# Reworking a minibinder for a YceI family protein

The target is a YceI family protein from Flavobacteriales.

Target sequence: MKNLLYLFSLIFLPGILFSQSSFDLEKSKIKWTGKKITTESHWGSLYFSEANLFFDGLDLIKGKFIVDMNSMTVDDIQGRGKERLENHLRNDDFFGVSNHKEAILEFDSKSELSNGEYSVDANLTIKGITNPVVFKLKPKGDSYTANLIFDRTKFNVNYRSGNFFENLGDRLILDEVELAVTLVK

Starting minibinder, 67 residues: QDPWDFPNTPEARKRRKRAPRKHLRELRRRIRNSNGSSSESGISLPSAKRRARYIEKLLAQMDEEDQ

Predicted complex (target, then binder):
């Protein structure tokens, strides 16, 4: 009986091909873009404090990404304008970073590689509020790319939103926030 | 001053109608293509309709200011 168990362990089970991809937190990057109704935009960077994907063979089965909200920068402008916008984006009127230091994207569901990409159903948490999101994850060598758009008002980021305020004129900021993500090993 | 505001340059003034017009056309196309369905990803149909109305009012105000 013990020898049979030992033999079973030594030949290991076929078809168990679980793997984990952990990404370089300094080389991996999020480019955020926010736009006004006039399509003038501000853009900048966010960085991960955790970035992991989990596979069963070629199938994507789990992922967890933690964004350090204190890493947020404004990159399209310099000097005092940059600093003022960065500070405003951290305020309670926006992302409330002092009380919500992390944004989290996670999923625990299977996605098969199809036409060179994965379709991912995930939960995005911003300001402690969780909403479902869907995005495409595209392998590129050892790296991955993704483009994600979220509605900031679903996360109580309502500053100059047309859904919550009238008579903003051309000061209205679009509710969609665009994220261009690069994951590098 | 609000940190989201851009300098009021001659270039910015020239752009102020062009970009909202393009966005309005994109919203109208998406509204027509939705067939009334709200199951599509991205902006919801009610939100798209509300934004289109907002842009129409904005452009009308800008046209009146230009007279």
């Amino acid at each position: 009986m013990k020898n049979l168990l030992y033999l079973f362990s030594l030949i290991f089970l076929p078809g168990i091909l679980f793997s984990q991809s952990s990404f370089d937190l300094e080389k991996s990057k999020i480019k955020w873009t926010g736009k006004k109704i006039t399509t003038e935009s501000h853009w900048g960077s966010l960085y991960f404090s955790e970035a992991n994907l989990f596979f069963d063979g070629l199938d994507l089965i789990k992922g967890k990404f933690i964004v350090d909200m204190n890493s947020m920068t404004v990159d399209d402008i310099q000097g005092r304008g940059k600093e003022r916008l960065e500070n405003h984006l951290r305020n309670d009127d926006f992302f409330g970073v002092s009380n919500h230091k992390e944004a989290i994207l996670e999923f625990d569901s299977k996605s098969e590689l199809s036409n060179g990409e994965y379709s991912v159903d995930a939960n995005l948490t911003i300001k402690g509020i969780t909403n479902p999101v869907v995005f495409k994850l595209k392998p590129k060598g050892d790296s991955y790319t993704a483009n994600l758009i979220f509605d900031r008002t679903k996360f109580n980021v309502n500053y100059r939103s047309g859904n919550f305020f009238e008579n903003l004129g051309d000061r209205l900021i679009l509710d969609e926030v665009e994220l261009a993500v690069t994951l590098v090993k | 001053q609000d940190p989201w505001d851009f300098p009021n340059t001659p270039e910015a003034r020239k752009r102020r109608k062009r970009a909202p017009r393009k966005h309005l056309r994109e919203l109208r196309r998406r509204i027509r293509n939705s067939n009334g369905s709200s199951s599509e990803s991205g902006i919801s149909l009610p939100s798209a309709k509300r934004r289109a109305r907002y842009i129409e009012k904005l452009l009308a105000q800008m046209d009146e200011e230009d007279q």

All structures and binding outcomes here are computed predictions, and none comes from an experiment.

## The N-terminal loop and the helices

What does P3M/R15F do to the starting design, our first reference? The binder's loop residue P3 rests against the target's R84, L85 and H88, while R15, in its first helix, grazes target E40. Predicted binding is far weaker, and no reliable bound arrangement emerges. Losing proline's rigidity may loosen the loop, but either mutation could be responsible.

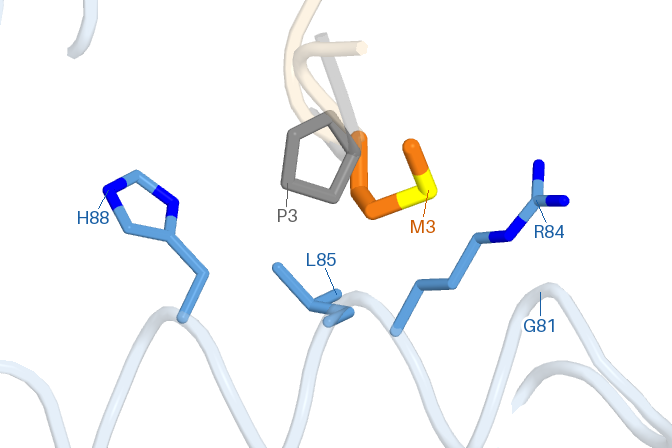
P3M beside target G81, R84, L85 and H88, with the old side chain in gray, the new one in orange and target residues in blue. The close-ups each come from a single predicted structure, whose polar contacts are dashed; a bond that most other predictions lack is treated as absent in the text.

How about A19K, which lengthens a first-helix alanine lying against target T38? This is expected to hurt, so the reference stands. The lysine meets target T39 instead and finds no salt bridge, suggesting that a long, charged side chain fits poorly beside these threonines.

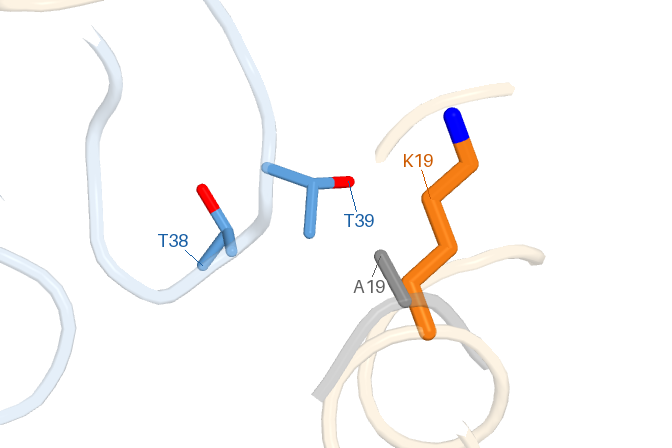
A19K next to target T38 and T39.

What happens with D2N/S47K? Binder D2 hydrogen-bonds to target Y159 and forms a salt bridge with target R160, while S47, in the second helix, has no lasting contact. Predicted affinity rises, and this becomes the reference.

N2 keeps the hydrogen bond and still touches R160, without the charge pairing. K47 forms salt bridges with target D151 and D175, and binder W4 trades contact with target G34 for a hydrogen bond to H88. Placing a positive charge at an acidic patch plausibly explains the gain, though this round cannot separate the mutations.

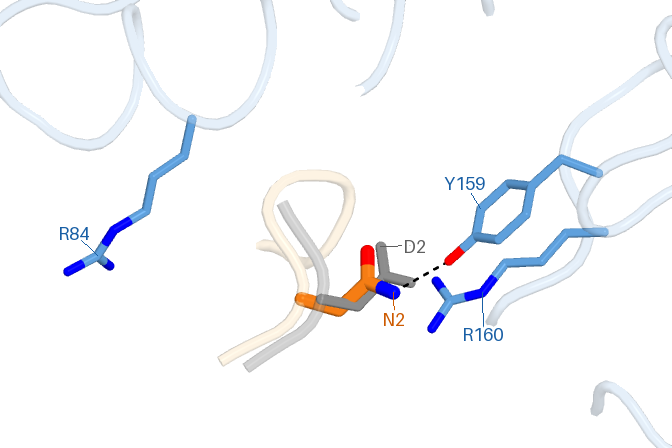
D2N among target R84, Y159 and R160.

## The charged contacts and the threonine pair

Where does K47Y/R51H lead? In the binder's second helix, K47 pairs with target D151 and D175, and R51 lies along target I37 and L174 while pairing with E176. The change is predicted to destabilize the complex severely, leaving no dependable pose, and is dropped. Tyrosine is neutral and histidine mostly so, which probably leaves those acids without partners.

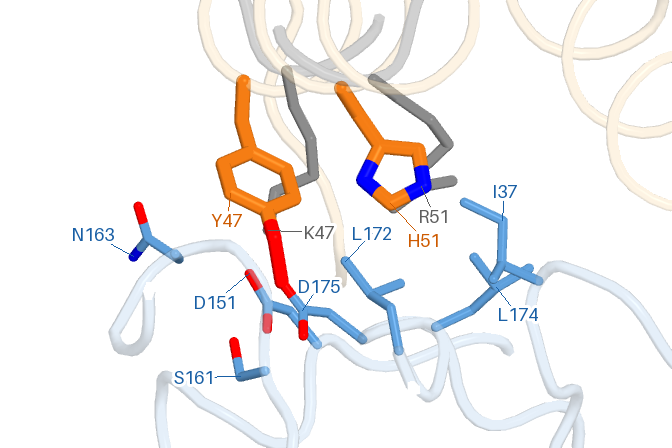
K47Y/R51H with target residues including I37, D151, L174 and D175.

And D5Y/A19T? The binder's loop residue D5 makes salt bridges with target K36 and R160, and A19 now sits against target T39. Predicted affinity falls steeply, and the binder cannot be placed with confidence. The loss of a negative charge, crowding by a branched threonine, or both could be the cause. Neither mutation is kept.

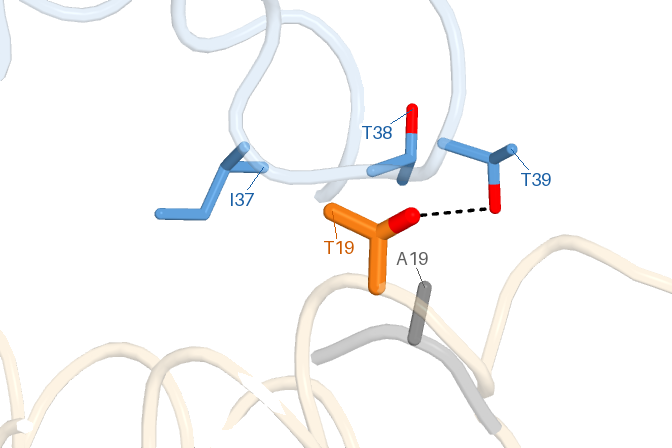
A19T beside target I37, T38 and T39.

Does R50N matter, given that this second-helix arginine only brushes target N163? Predicted binding is about the same, and the reference keeps R50. The asparagine has no persistent partner, so the position appears peripheral to the interface.

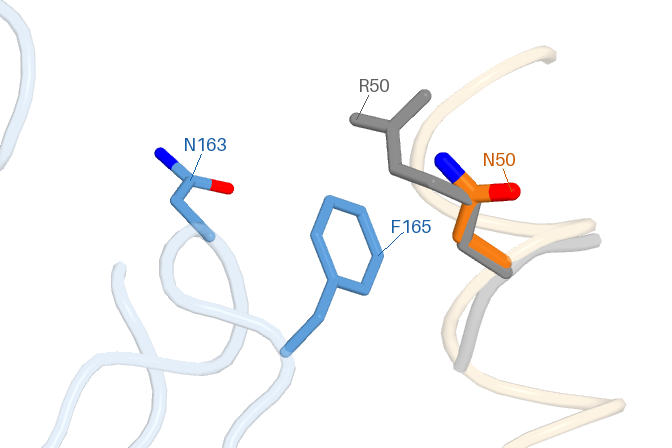
R50N near target N163 and F165.

What about A19G, which removes the methyl group resting on target T39? The mutation is expected to help, and it joins the reference. Glycine only skims target T38 and T39, but binder H23 now touches target I37 and hydrogen-bonds to its backbone. Binder W4 also regains target G34 and releases H88.

Glycine usually costs a helix some stability, yet here it may let the helix settle closer to the target. That would fit the poorer results with lysine and threonine at this position.

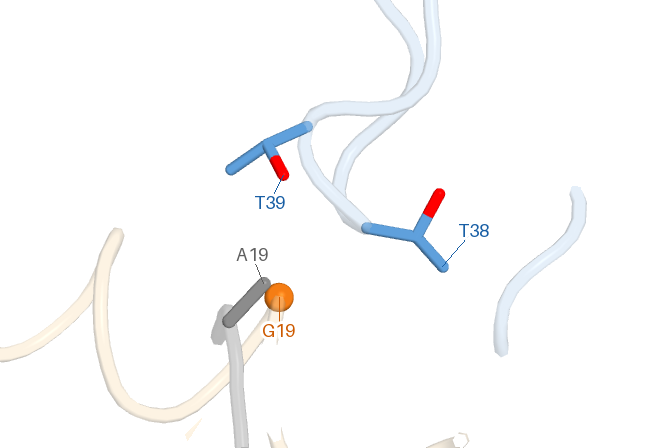
A19G facing target T38 and T39.

## Around target I37 and the acidic patch

How does the second helix take Y54S/I55W? Both binder residues touch target I37, and Y54 also lies against target G169 and L172, hydrogen-bonding to the G169 backbone. Predicted binding is much weaker, with no trustworthy structure to inspect, so the pair is set aside. Serine may leave a gap where the ring was, and tryptophan may be too bulky next door.

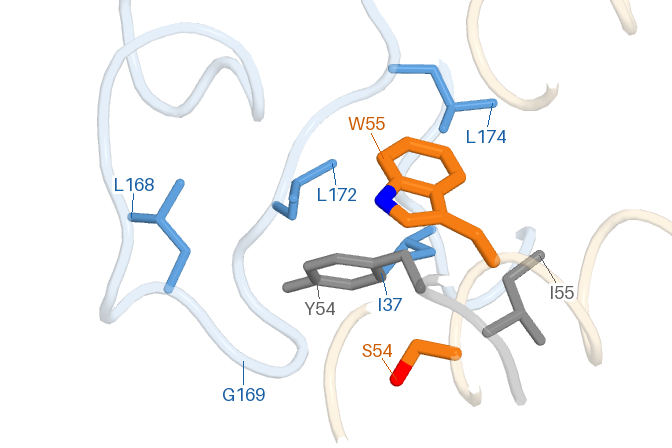
Y54S/I55W with target I37, L168, G169, L172 and L174.

What follows from D5Q/K47L? Binder D5 pairs with target K36 and R160, while K47 now reaches target D151, D175 and E176. These mutations are expected to hurt badly and are not kept. No convincing pose remains, perhaps because neither neutral replacement can sustain the salt bridges.

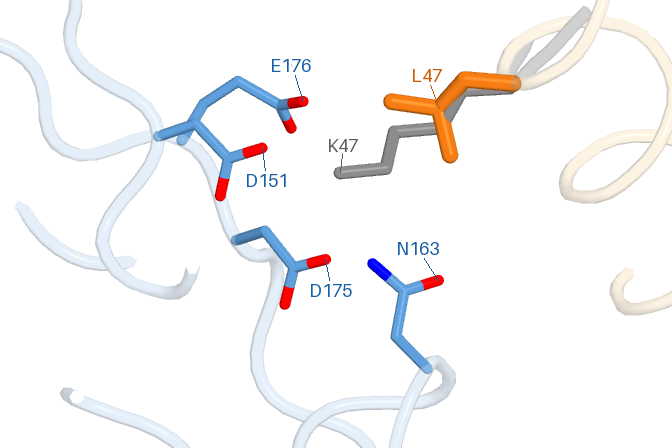
K47L among target D151, N163, D175 and E176.

What is the effect of P20E/I43A? P20, in the binder's first helix, contacts target T38, and its loop residue I43 leans on target E176. Predicted affinity falls sharply, the binding mode becomes uncertain, and the reference holds. Glutamate might be repelled by the nearby target E40 and D170, while alanine offers less packing surface than isoleucine.

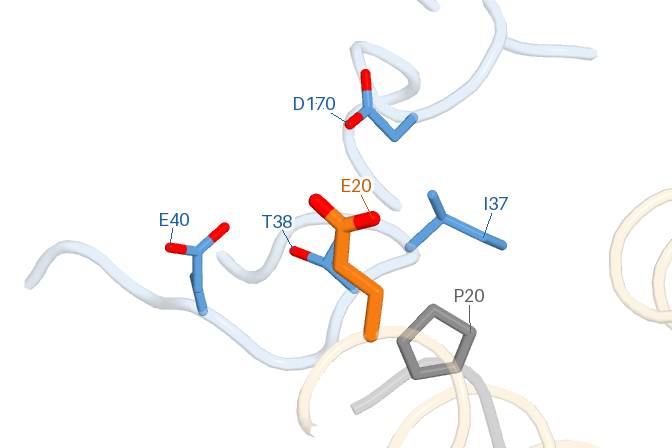
P20E laid onto the reference's pose, near target I37, T38, E40 and D170.

## The tryptophan pocket and its rim

How does P3H/I55V fare? Binder P3 touches target R84, L85 and H88, and binder I55 touches target I37. Predicted affinity is essentially unchanged, so the reference stays. Histidine keeps proline's neighbors and adds a hydrogen bond to H88, while valine still reaches I37. Binder H23 loses its backbone hydrogen bond to the target, and W4 loses target G34, so gains and losses may cancel.

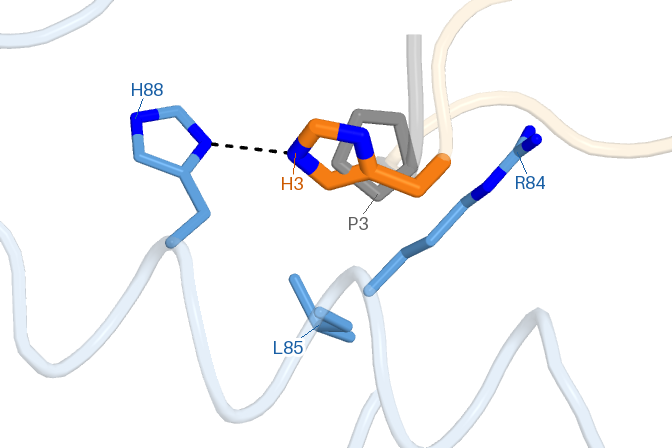
P3H against target R84, L85 and H88.

What comes of W4F/K47P? Binder W4 nestles among target G34, H42, L85, L89, F94, Y159 and I173, with a backbone hydrogen bond to H42. Binder K47 holds the acidic patch of D151, D175 and E176. The pair is predicted to destabilize the complex greatly and is discarded, with no credible pose. Phenylalanine may underfill the pocket, while proline removes the charge and may distort the helix.

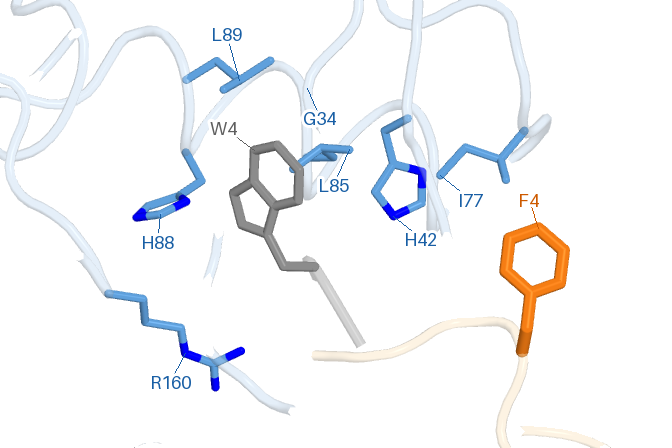
W4F overlaid on the reference's pose, with target residues including G34, H42, L85 and L89.

And W4D/K47N, at the same pocket-filling tryptophan and acid-pairing lysine? Predicted binding is far weaker, and the reference is retained. The new contacts cannot be read reliably, but burying aspartate among largely hydrophobic residues should be costly, and asparagine cannot supply lysine's charge. Neither round isolates the contribution of W4.

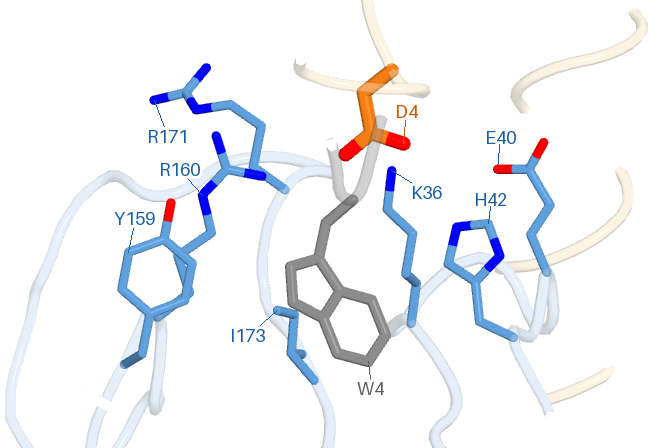
W4D placed on the reference's pose, with target residues including K36, H42, Y159 and I173.

## The edges of the interface

What does P20L/S41V bring? Binder P20 sits against target T38, and the binder's loop residue S41 makes only glancing contact with target I149. The pair is predicted to stabilize the complex and is carried forward.

L20 covers both target I37 and T38, while V41 has no consistent partner. The binder's N-terminal loop also shifts: P3 takes over the backbone hydrogen bond to target H42, and W4 forms one with target K36. Leucine may add hydrophobic contact and make a more regular helix than proline, though V41 could contribute indirectly.

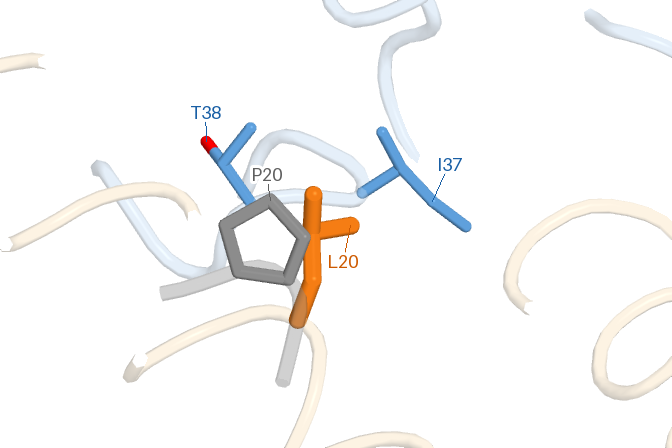
P20L beside target I37 and T38.

What changes with N2D/R15K? Binder N2 hydrogen-bonds to target Y159, and R15 makes no sustained contact. Predicted binding stays about level, and the reference is unchanged. Aspartate keeps the hydrogen bond and restores the salt bridge to target R160, while K15 remains unengaged. This hints that S47K mattered more than D2N in their shared round.

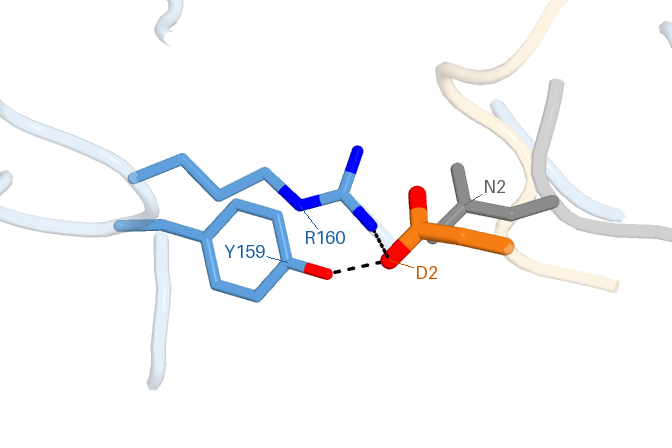
N2D next to target Y159 and R160.

How does the complex respond to P3S/L58K? Binder P3 touches target R84 and L85, with its backbone bonded to H42, and L58, in the second helix, lies over target G169 and D170. Predicted affinity falls a long way, and the pair is left out.

Serine retains R84 and L85 and hydrogen-bonds to target H88, while K58 forms a salt bridge with D170. Binder K47 loses its pairing with target E176, but the contacts do not readily explain so large a drop.

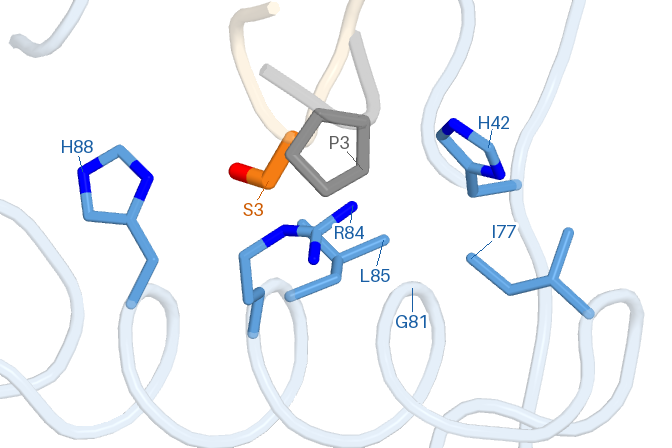
P3S with target residues including H42, R84, L85 and H88.

## The whole interface

The best design carries D2N/A19G/P20L/S41V/S47K. Its predicted binding is far stronger than the starting design's, and its interface is modelled with confidence.

Final sequence: QNPWDFPNTPEARKRRKRGLRKHLRELRRRIRNSNGSSSEVGISLPKAKRRARYIEKLLAQMDEEDQ

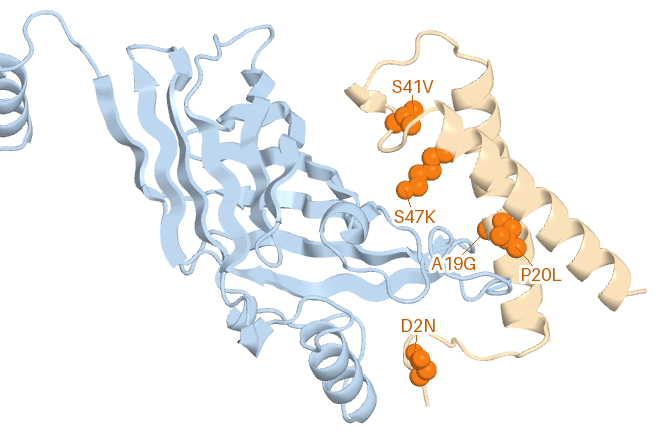
The final complex, with the target in pale blue, the binder in pale orange and side chains that differ from the start as orange spheres.

In the binder's N-terminal loop, the predictions favor keeping the large aromatic W4 against target H42, L85 and I173, and the acidic D5 beside target R160. Binder F6 adds aromatic contact, though it is never varied. Position 2 appears to accept asparagine or aspartate, and position 3 proline or histidine.

Along the first helix, they favor a tiny residue at 19 and a hydrophobic leucine at 20, with H23 reaching the backbone of target I37. Along the second, they favor positive charges at 47 and 51 facing target D151, D175 and E176. Tyrosine at 54 and aliphatic residues at 55 and 58 together cover target I37, G169 and L172.

The predictions argue against enlarging position 19, neutralizing 5, 47 or 51, shrinking the aromatics at 4 and 54, or putting a charge at 20 or 58. Only the first of these warnings rests on single mutations. The others come from pairs, where the blame may lie with either partner.